The target is a bacterial nucleotidyltransferase domain-containing protein.

Target sequence: MVKTKTEIRSIIEDSIRYLRNKISISSAYLFGSYASGTAGAWSDIDLAVFSRDADKMKIEDKAKLASELRLRCHTEVELHIFPQRALKEARTTNFYGYILKTGKKVF

Starting nanobody, numbered sequentially along the chain: QVQLQESGGGLVQAGGSLRLSCAASGSTSGIIYMGWYRQAPGKQRELVAVIYKRDIYYADSVKGRFTISRDNAKNTVYLQMDSLRPEDTAVYYCNAFQRLGDYSEYWGQGTQVTVSS

This is the structural model for those sequences.
């Protein structure tokens, strides 16, 4: 079953609560199929997190945090961790711009 | 590294059609986002159409006239452009994002589309 708006909100709130204990969050966006209304039964929840800590994290640390979020909170969330500076680079000309244009700010 | 090569641009009369192709080559695993942007003379580069996973987005100005599609076996994305208008005249750029741990962004060199009235 496709998740409801209430379920999505709850999953996002739980995810952000967990992540805020681990990294700084400048902003976060829901994007992808749940933001566009095209979600199917098997769609992931795409969560973009812009963090001051991203540039300080090794690739392994980012992967571990994403895995921990799925194991401890919600298996449905696909976490994307971006550096805070990507918000300044988020023009209408790239992926960051796509996220900001089509997504929904959730933090 | 990934290289993006556009093709299919050219001169066409208003009302006509063109099909753009963007072939990705090199180490292409992990490409999660591909799309088309365009830049007309004196204007900012703007999003035209993108595919993120199975999610497709079109700019309002092209919705209903342009169709983006992807052939994963060929690592190629296409833009079918129908009912072309002079205001569609621009250089069209292919863009891709690759996620292999971290993210890498790639751009093609662009292909010119000119629509005469």

All structures and binding outcomes here come from computation, not measurement.

Problem: Binder Asp55, in CDR2, rests against target Ser33 and hydrogen-bonds to Thr38. Is D55L predicted to be a gain-of-affinity substitution?

Solution: No, predicted affinity falls, and the parent sequence (the best design so far) stays. Leucine touches target Gly32 and Ser33 but cannot hydrogen-bond through its side chain, which suggests that this spot prefers a polar group.

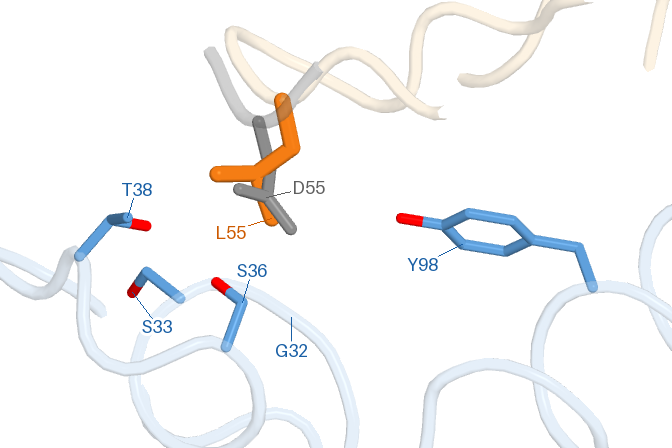
D55L near target Gly32, Ser33 and Thr38, with the old side chain gray, the new one orange and target residues blue. Only one of the repeated predictions is pictured each time, with dashes for its possible hydrogen bonds; the text goes by what most predictions agree on, which may be fewer bonds.

Problem: Binder Tyr52, in CDR2, lies against target Phe31, Gly32, Asp46, Phe95 and Tyr98 and hydrogen-bonds to Asp46 and His80. Binder Asp102, in CDR3, touches target Ile59 and forms a salt bridge with Lys62. Briefly: Y52F+D102G and binding?

Solution: The pair is predicted to impair it and is dropped. Phe52 keeps the packing without the hydrogen bonds, while Gly102 gives up the salt bridge and only grazes Ile59. Binder Lys53 gains a salt bridge to target Asp44, and binder Arg45 leaves target Thr93. Either substitution could be responsible.

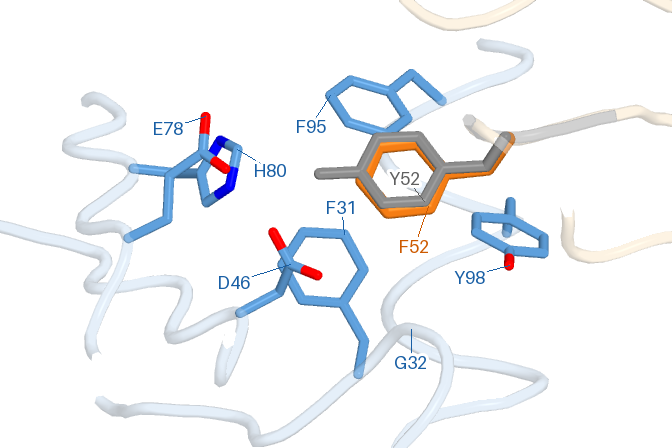
Y52F with target Phe31, Asp46, His80, Phe95 and Tyr98.

Problem: Binder Tyr57, in CDR2, covers target Tyr98, Lys101 and Thr102. Binder Tyr103, in CDR3, hydrogen-bonds to target His80 and touches Phe82. What's the binding verdict on Y57E+Y103E?

Solution: Unfavorable, with much weaker predicted binding. Glu57 pairs with Lys101, but Glu103 finds no lasting partner. Binder Tyr37 and Phe97 lose target Asn94, although Phe97 picks up Phe82. The new salt bridge probably cannot repay the lost aromatic packing.

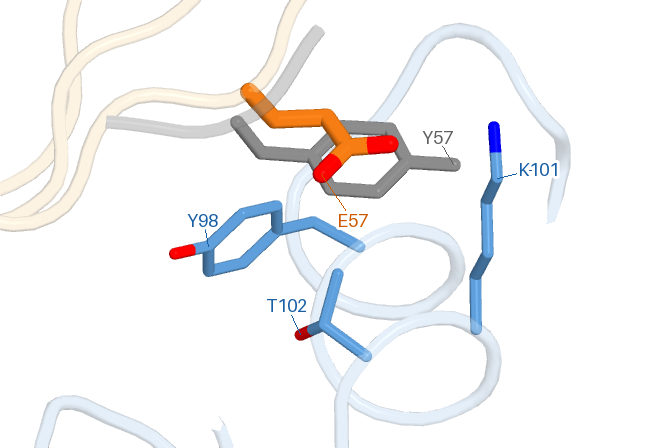
Y57E with target Tyr98, Lys101 and Thr102.

Problem: Binder Arg99, in CDR3, forms a salt bridge with target Glu78 and hydrogen-bonds to the Leu79 backbone, while binder Asp55 meets target Ser33 and Thr38. Suppose D55S+R99Y were introduced. What would happen to binding?

Solution: It is predicted to weaken greatly, and the binder can no longer be placed reliably. Losing the positive charge opposite Glu78 is a plausible cause, but the serine may also contribute.

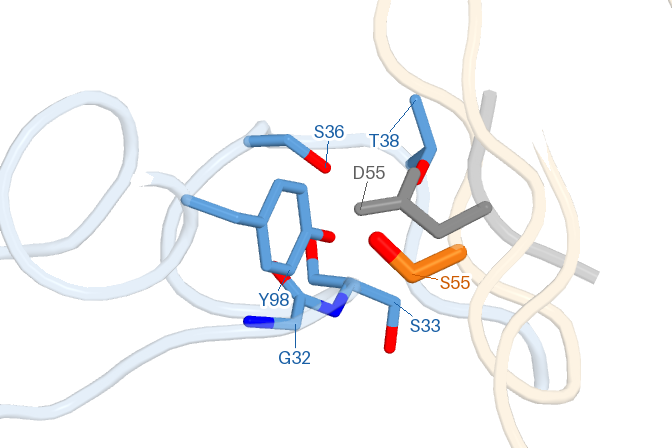
D55S with target Ser33, Ser36 and Thr38.

Problem: Binder Tyr33, in CDR1, sits against target Phe95 and Tyr98. Binder Phe97, in CDR3, contacts target Asn94, Phe95 and Tyr96. Should the Y33F+F97W candidate bind worse than the parent sequence?

Solution: No, it is predicted to bind better and becomes the parent sequence. Both new rings keep the same partners, although binder Tyr37 loses target Asn94. The larger tryptophan may cover this aromatic patch more fully, or position 33 may do better without a hydroxyl; the credit cannot be divided.

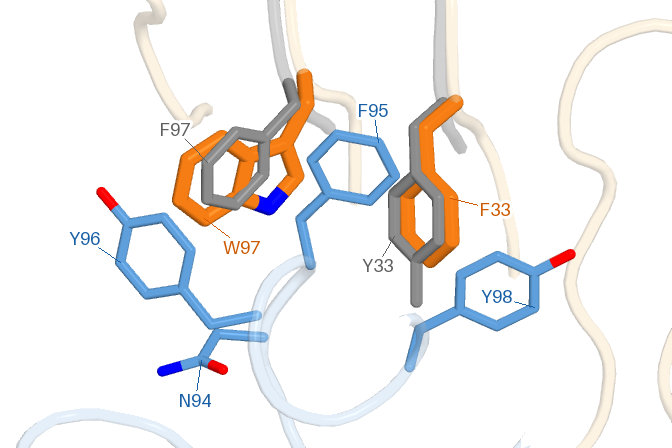
Y33F+F97W with target Asn94, Phe95, Tyr96 and Tyr98.

Problem: In the new parent sequence, binder Asp55 touches target Gly32 and Ser33 and hydrogen-bonds to Ser36 and Thr38. Is D55W expected to raise affinity?

Solution: No, predicted affinity drops sharply, and no dependable binding arrangement emerges. A bulky, largely nonpolar ring probably fits poorly among these small, mostly polar target residues.

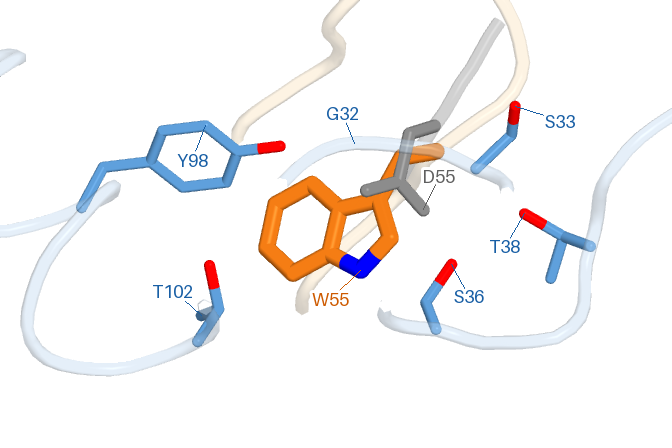
D55W with target Gly32, Ser33, Ser36 and Thr38.

Problem: Binder Tyr52 still combines packing around target Phe31, Phe95 and Tyr98 with hydrogen bonds to Asp46 and His80. Briefly: Y52D and binding?

Solution: It is predicted to impair binding severely, leaving the binder's position uncertain. Aspartate removes the ring and would bring a negative charge near target Asp46, and both effects are likely to hurt.

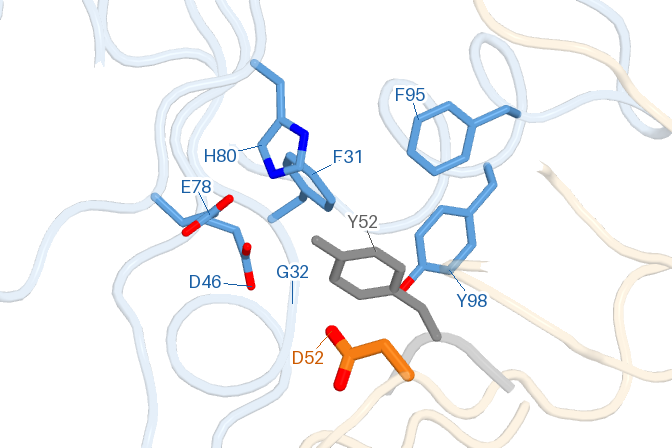
Y52D with target Phe31, Asp46, His80, Phe95 and Tyr98.

Problem: Binder Val50, in CDR2, leans on target Tyr98. What's the binding verdict on V50N?

Solution: Favorable, with much stronger predicted binding, so this candidate becomes the parent sequence. Asn50 leans on the same tyrosine, and binder Arg45 loses contact with target Thr93. These contacts do not explain so large a gain.

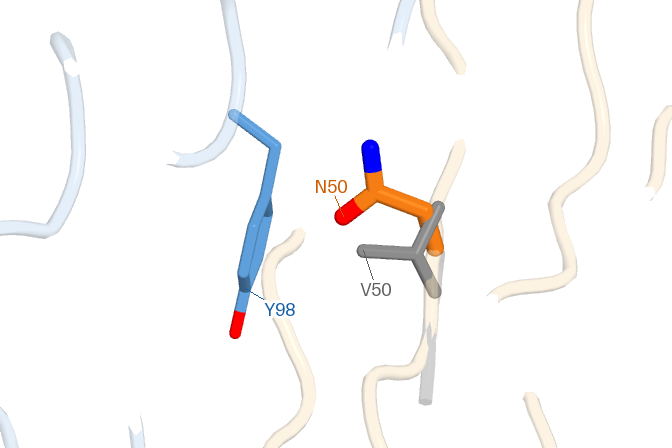
V50N beside target Tyr98.

Problem: Binder Trp97 lies along target Asn94, Phe95 and Tyr96, and binder Asp102 meets target Ile59 and Lys62. Suppose W97D+D102G were introduced. How would binding respond?

Solution: It is expected to weaken greatly, and the modelled complex becomes unreliable. The candidate puts a charge against an aromatic patch and removes the partner of Lys62. Either could be costly, and the parent sequence stays.

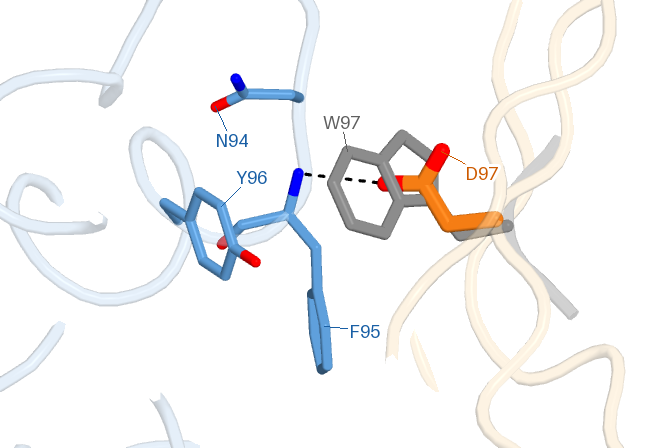
W97D with target Asn94, Phe95 and Tyr96.

Problem: Binder Tyr52 reaches from the target's Phe31, Phe95 and Tyr98 rings to Gly32, Asp46 and His80. Should the Y52H candidate bind worse than the parent sequence?

Solution: Yes, it is predicted to bind worse. Histidine keeps the aromatic neighbors but loses Gly32 and the hold on Asp46 and His80. Its smaller ring seems to preserve much of the packing while lacking tyrosine's reach.

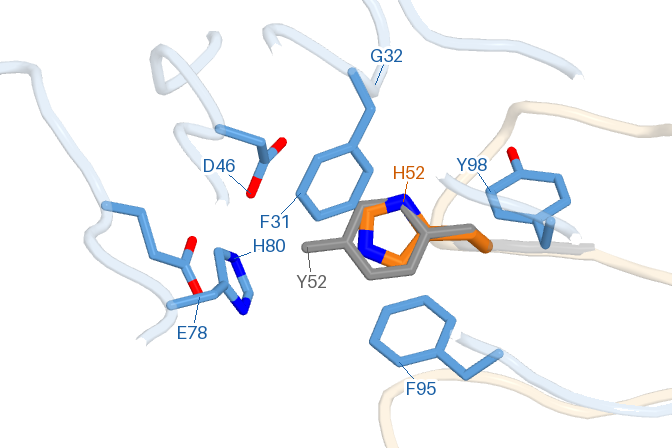
Y52H with target Phe31, Asp46, His80, Phe95 and Tyr98.

Problem: Binder Asp55 now hydrogen-bonds to the target's Ser33 backbone as well as Ser36 and Thr38, and binder Arg99 holds target Glu78 and the Leu79 backbone. Is D55F+R99L predicted to bring a gain in affinity?

Solution: No, predicted affinity falls steeply, and no trustworthy fit is found. Neither new side chain can hydrogen-bond or carry a charge, so both sites probably suffer, in unknown proportion.

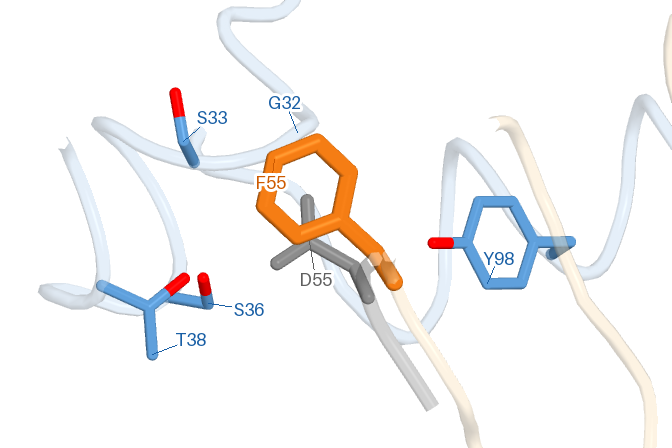
D55F with target Gly32, Ser33, Ser36 and Thr38.

Problem: Binder Asp55 nestles against target Gly32 and Ser33, hydrogen-bonding to the Ser33 backbone, Ser36 and Thr38. Briefly: D55Q and binding?

Solution: No real effect is predicted, so aspartate stays. Glutamine keeps the packing and the bonds to Ser36 and Thr38, losing the one to the backbone. A neutral amide evidently serves here, suggesting that the negative charge is dispensable.

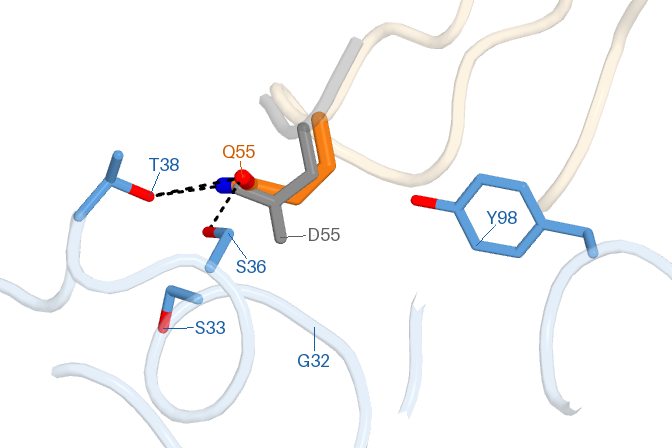
D55Q with target Gly32, Ser33, Ser36 and Thr38.

Problem: Binder Tyr52 engages the target's aromatic cluster along with Asp46 and His80, whereas binder Glu105, in CDR3, only brushes target Thr93 and Asn94. What's the binding verdict on Y52L+E105R?

Solution: Unfavorable, with far weaker predicted binding and no settled placement. Leucine offers neither ring nor hydroxyl, making it the likelier cause, though the charge reversal at 105 cannot be cleared.

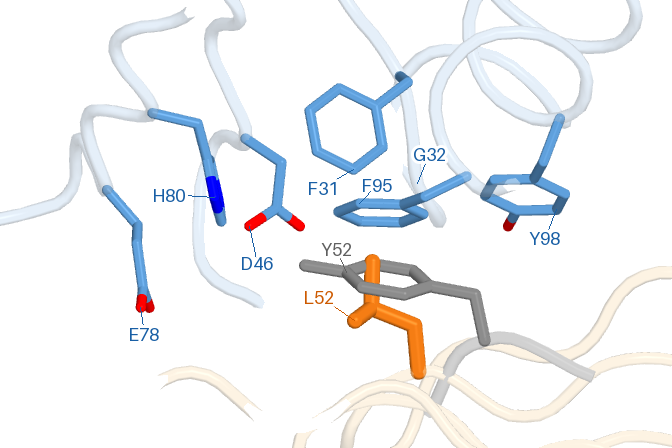
Y52L with target Phe31, Asp46, His80, Phe95 and Tyr98.

Problem: Binder Asp55 retains its contacts with target Gly32, Ser33, Ser36 and Thr38. Suppose D55T were introduced. What would become of binding?

Solution: Little change is predicted, and the parent sequence stands. Threonine keeps only the hydrogen bond to the Ser33 backbone. Taken with glutamine and leucine, this suggests that a polar side chain matters more than any particular bond.

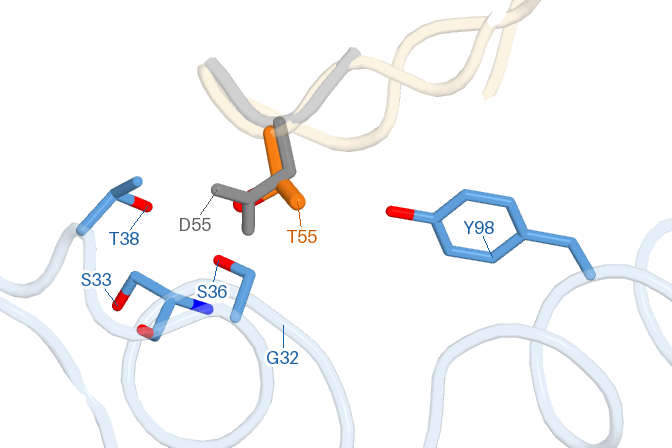
D55T with target Gly32, Ser33, Ser36 and Thr38.

Problem: Binder Trp97 spans target Asn94, Phe95 and Tyr96. Should the W97M candidate bind worse than the parent sequence?

Solution: Yes, far worse according to the prediction. Methionine touches only Phe95. Hydrophobicity alone appears insufficient, since a slender, flexible chain cannot cover the surface that a broad ring does.

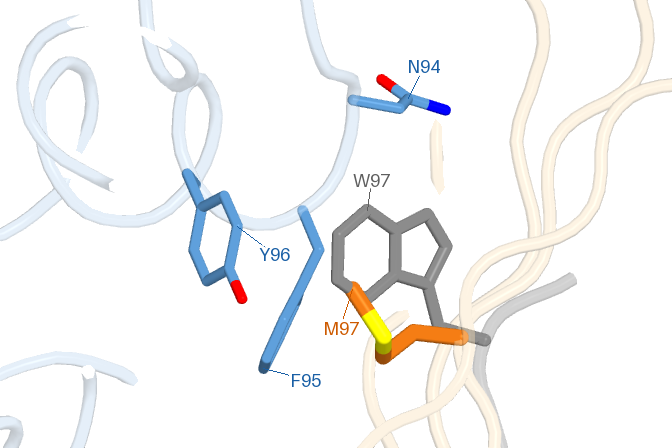
W97M with target Asn94, Phe95 and Tyr96.

Problem: Binder Phe33 rests on target Phe95 and Tyr98, which binder Tyr52 also touches while hydrogen-bonding to target Asp46 and His80. Is F33Y+Y52F expected to increase affinity?

Solution: No, predicted affinity is greatly reduced. Both rings keep their packing partners, but Phe52 lacks the hydrogen bonds and binder Trp97 loses target Tyr96. Binder Arg45 regains target Thr93, and binder Tyr57 hydrogen-bonds to target Lys101. The missing hydroxyl at 52 is a likely cost, although restoring the one at 33 may also matter.

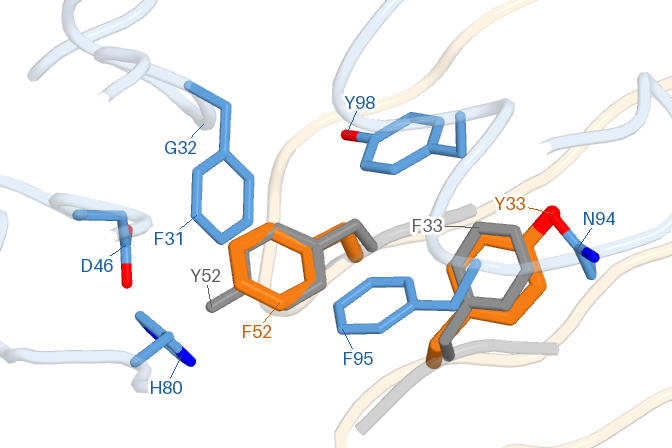
F33Y+Y52F with target Asp46, His80, Phe95 and Tyr98.

The best design carries Y33F+V50N+F97W and is predicted to bind far better than the starting nanobody, with a confidently modelled interface.

Final sequence: QVQLQESGGGLVQAGGSLRLSCAASGSTSGIIFMGWYRQAPGKQRELVANIYKRDIYYADSVKGRFTISRDNAKNTVYLQMDSLRPEDTAVYYCNAWQRLGDYSEYWGQGTQVTVSS

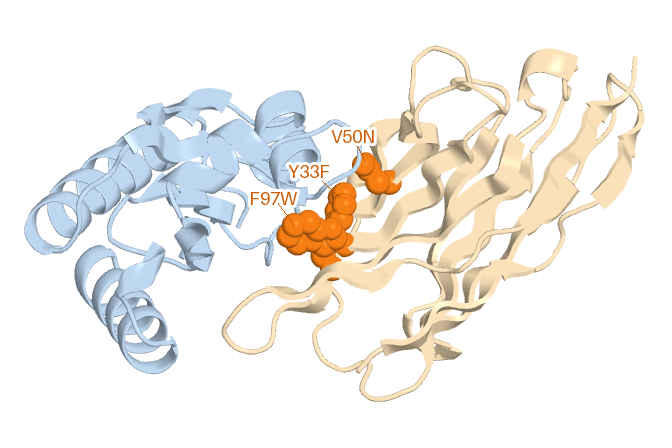
The final complex, with the target pale blue, the binder pale orange and side chains that differ from the start as orange spheres.

The predictions favor a binder that lays rings on the target's helical Phe95, Tyr96 and Tyr98. Tryptophan at binder position 97 and phenylalanine at 33 improve the prediction together, while methionine at 97 fares poorly. Position 52 favors tyrosine, whose ring packs while its hydroxyl can reach target Asp46 and His80; every candidate replacing it does worse. Asparagine is strongly favored over valine at binder position 50, for reasons the contacts leave open.

Around this core, the predictions favor polar partners. Binder position 55 accepts aspartate, glutamine or threonine beside target Ser33, whereas leucine and tryptophan are best avoided. The best design also keeps binder Lys53 and Arg99 opposite the target's acidic Asp44, Asp46 and Glu78, binder Asp102 opposite target Lys62, and binder Tyr57 and Tyr103 against target Lys101 and His80, respectively. None of these is changed alone, so their individual worth is uncertain. Overall, the predictions argue against trading interface rings for acidic side chains or stripping away the charged partners.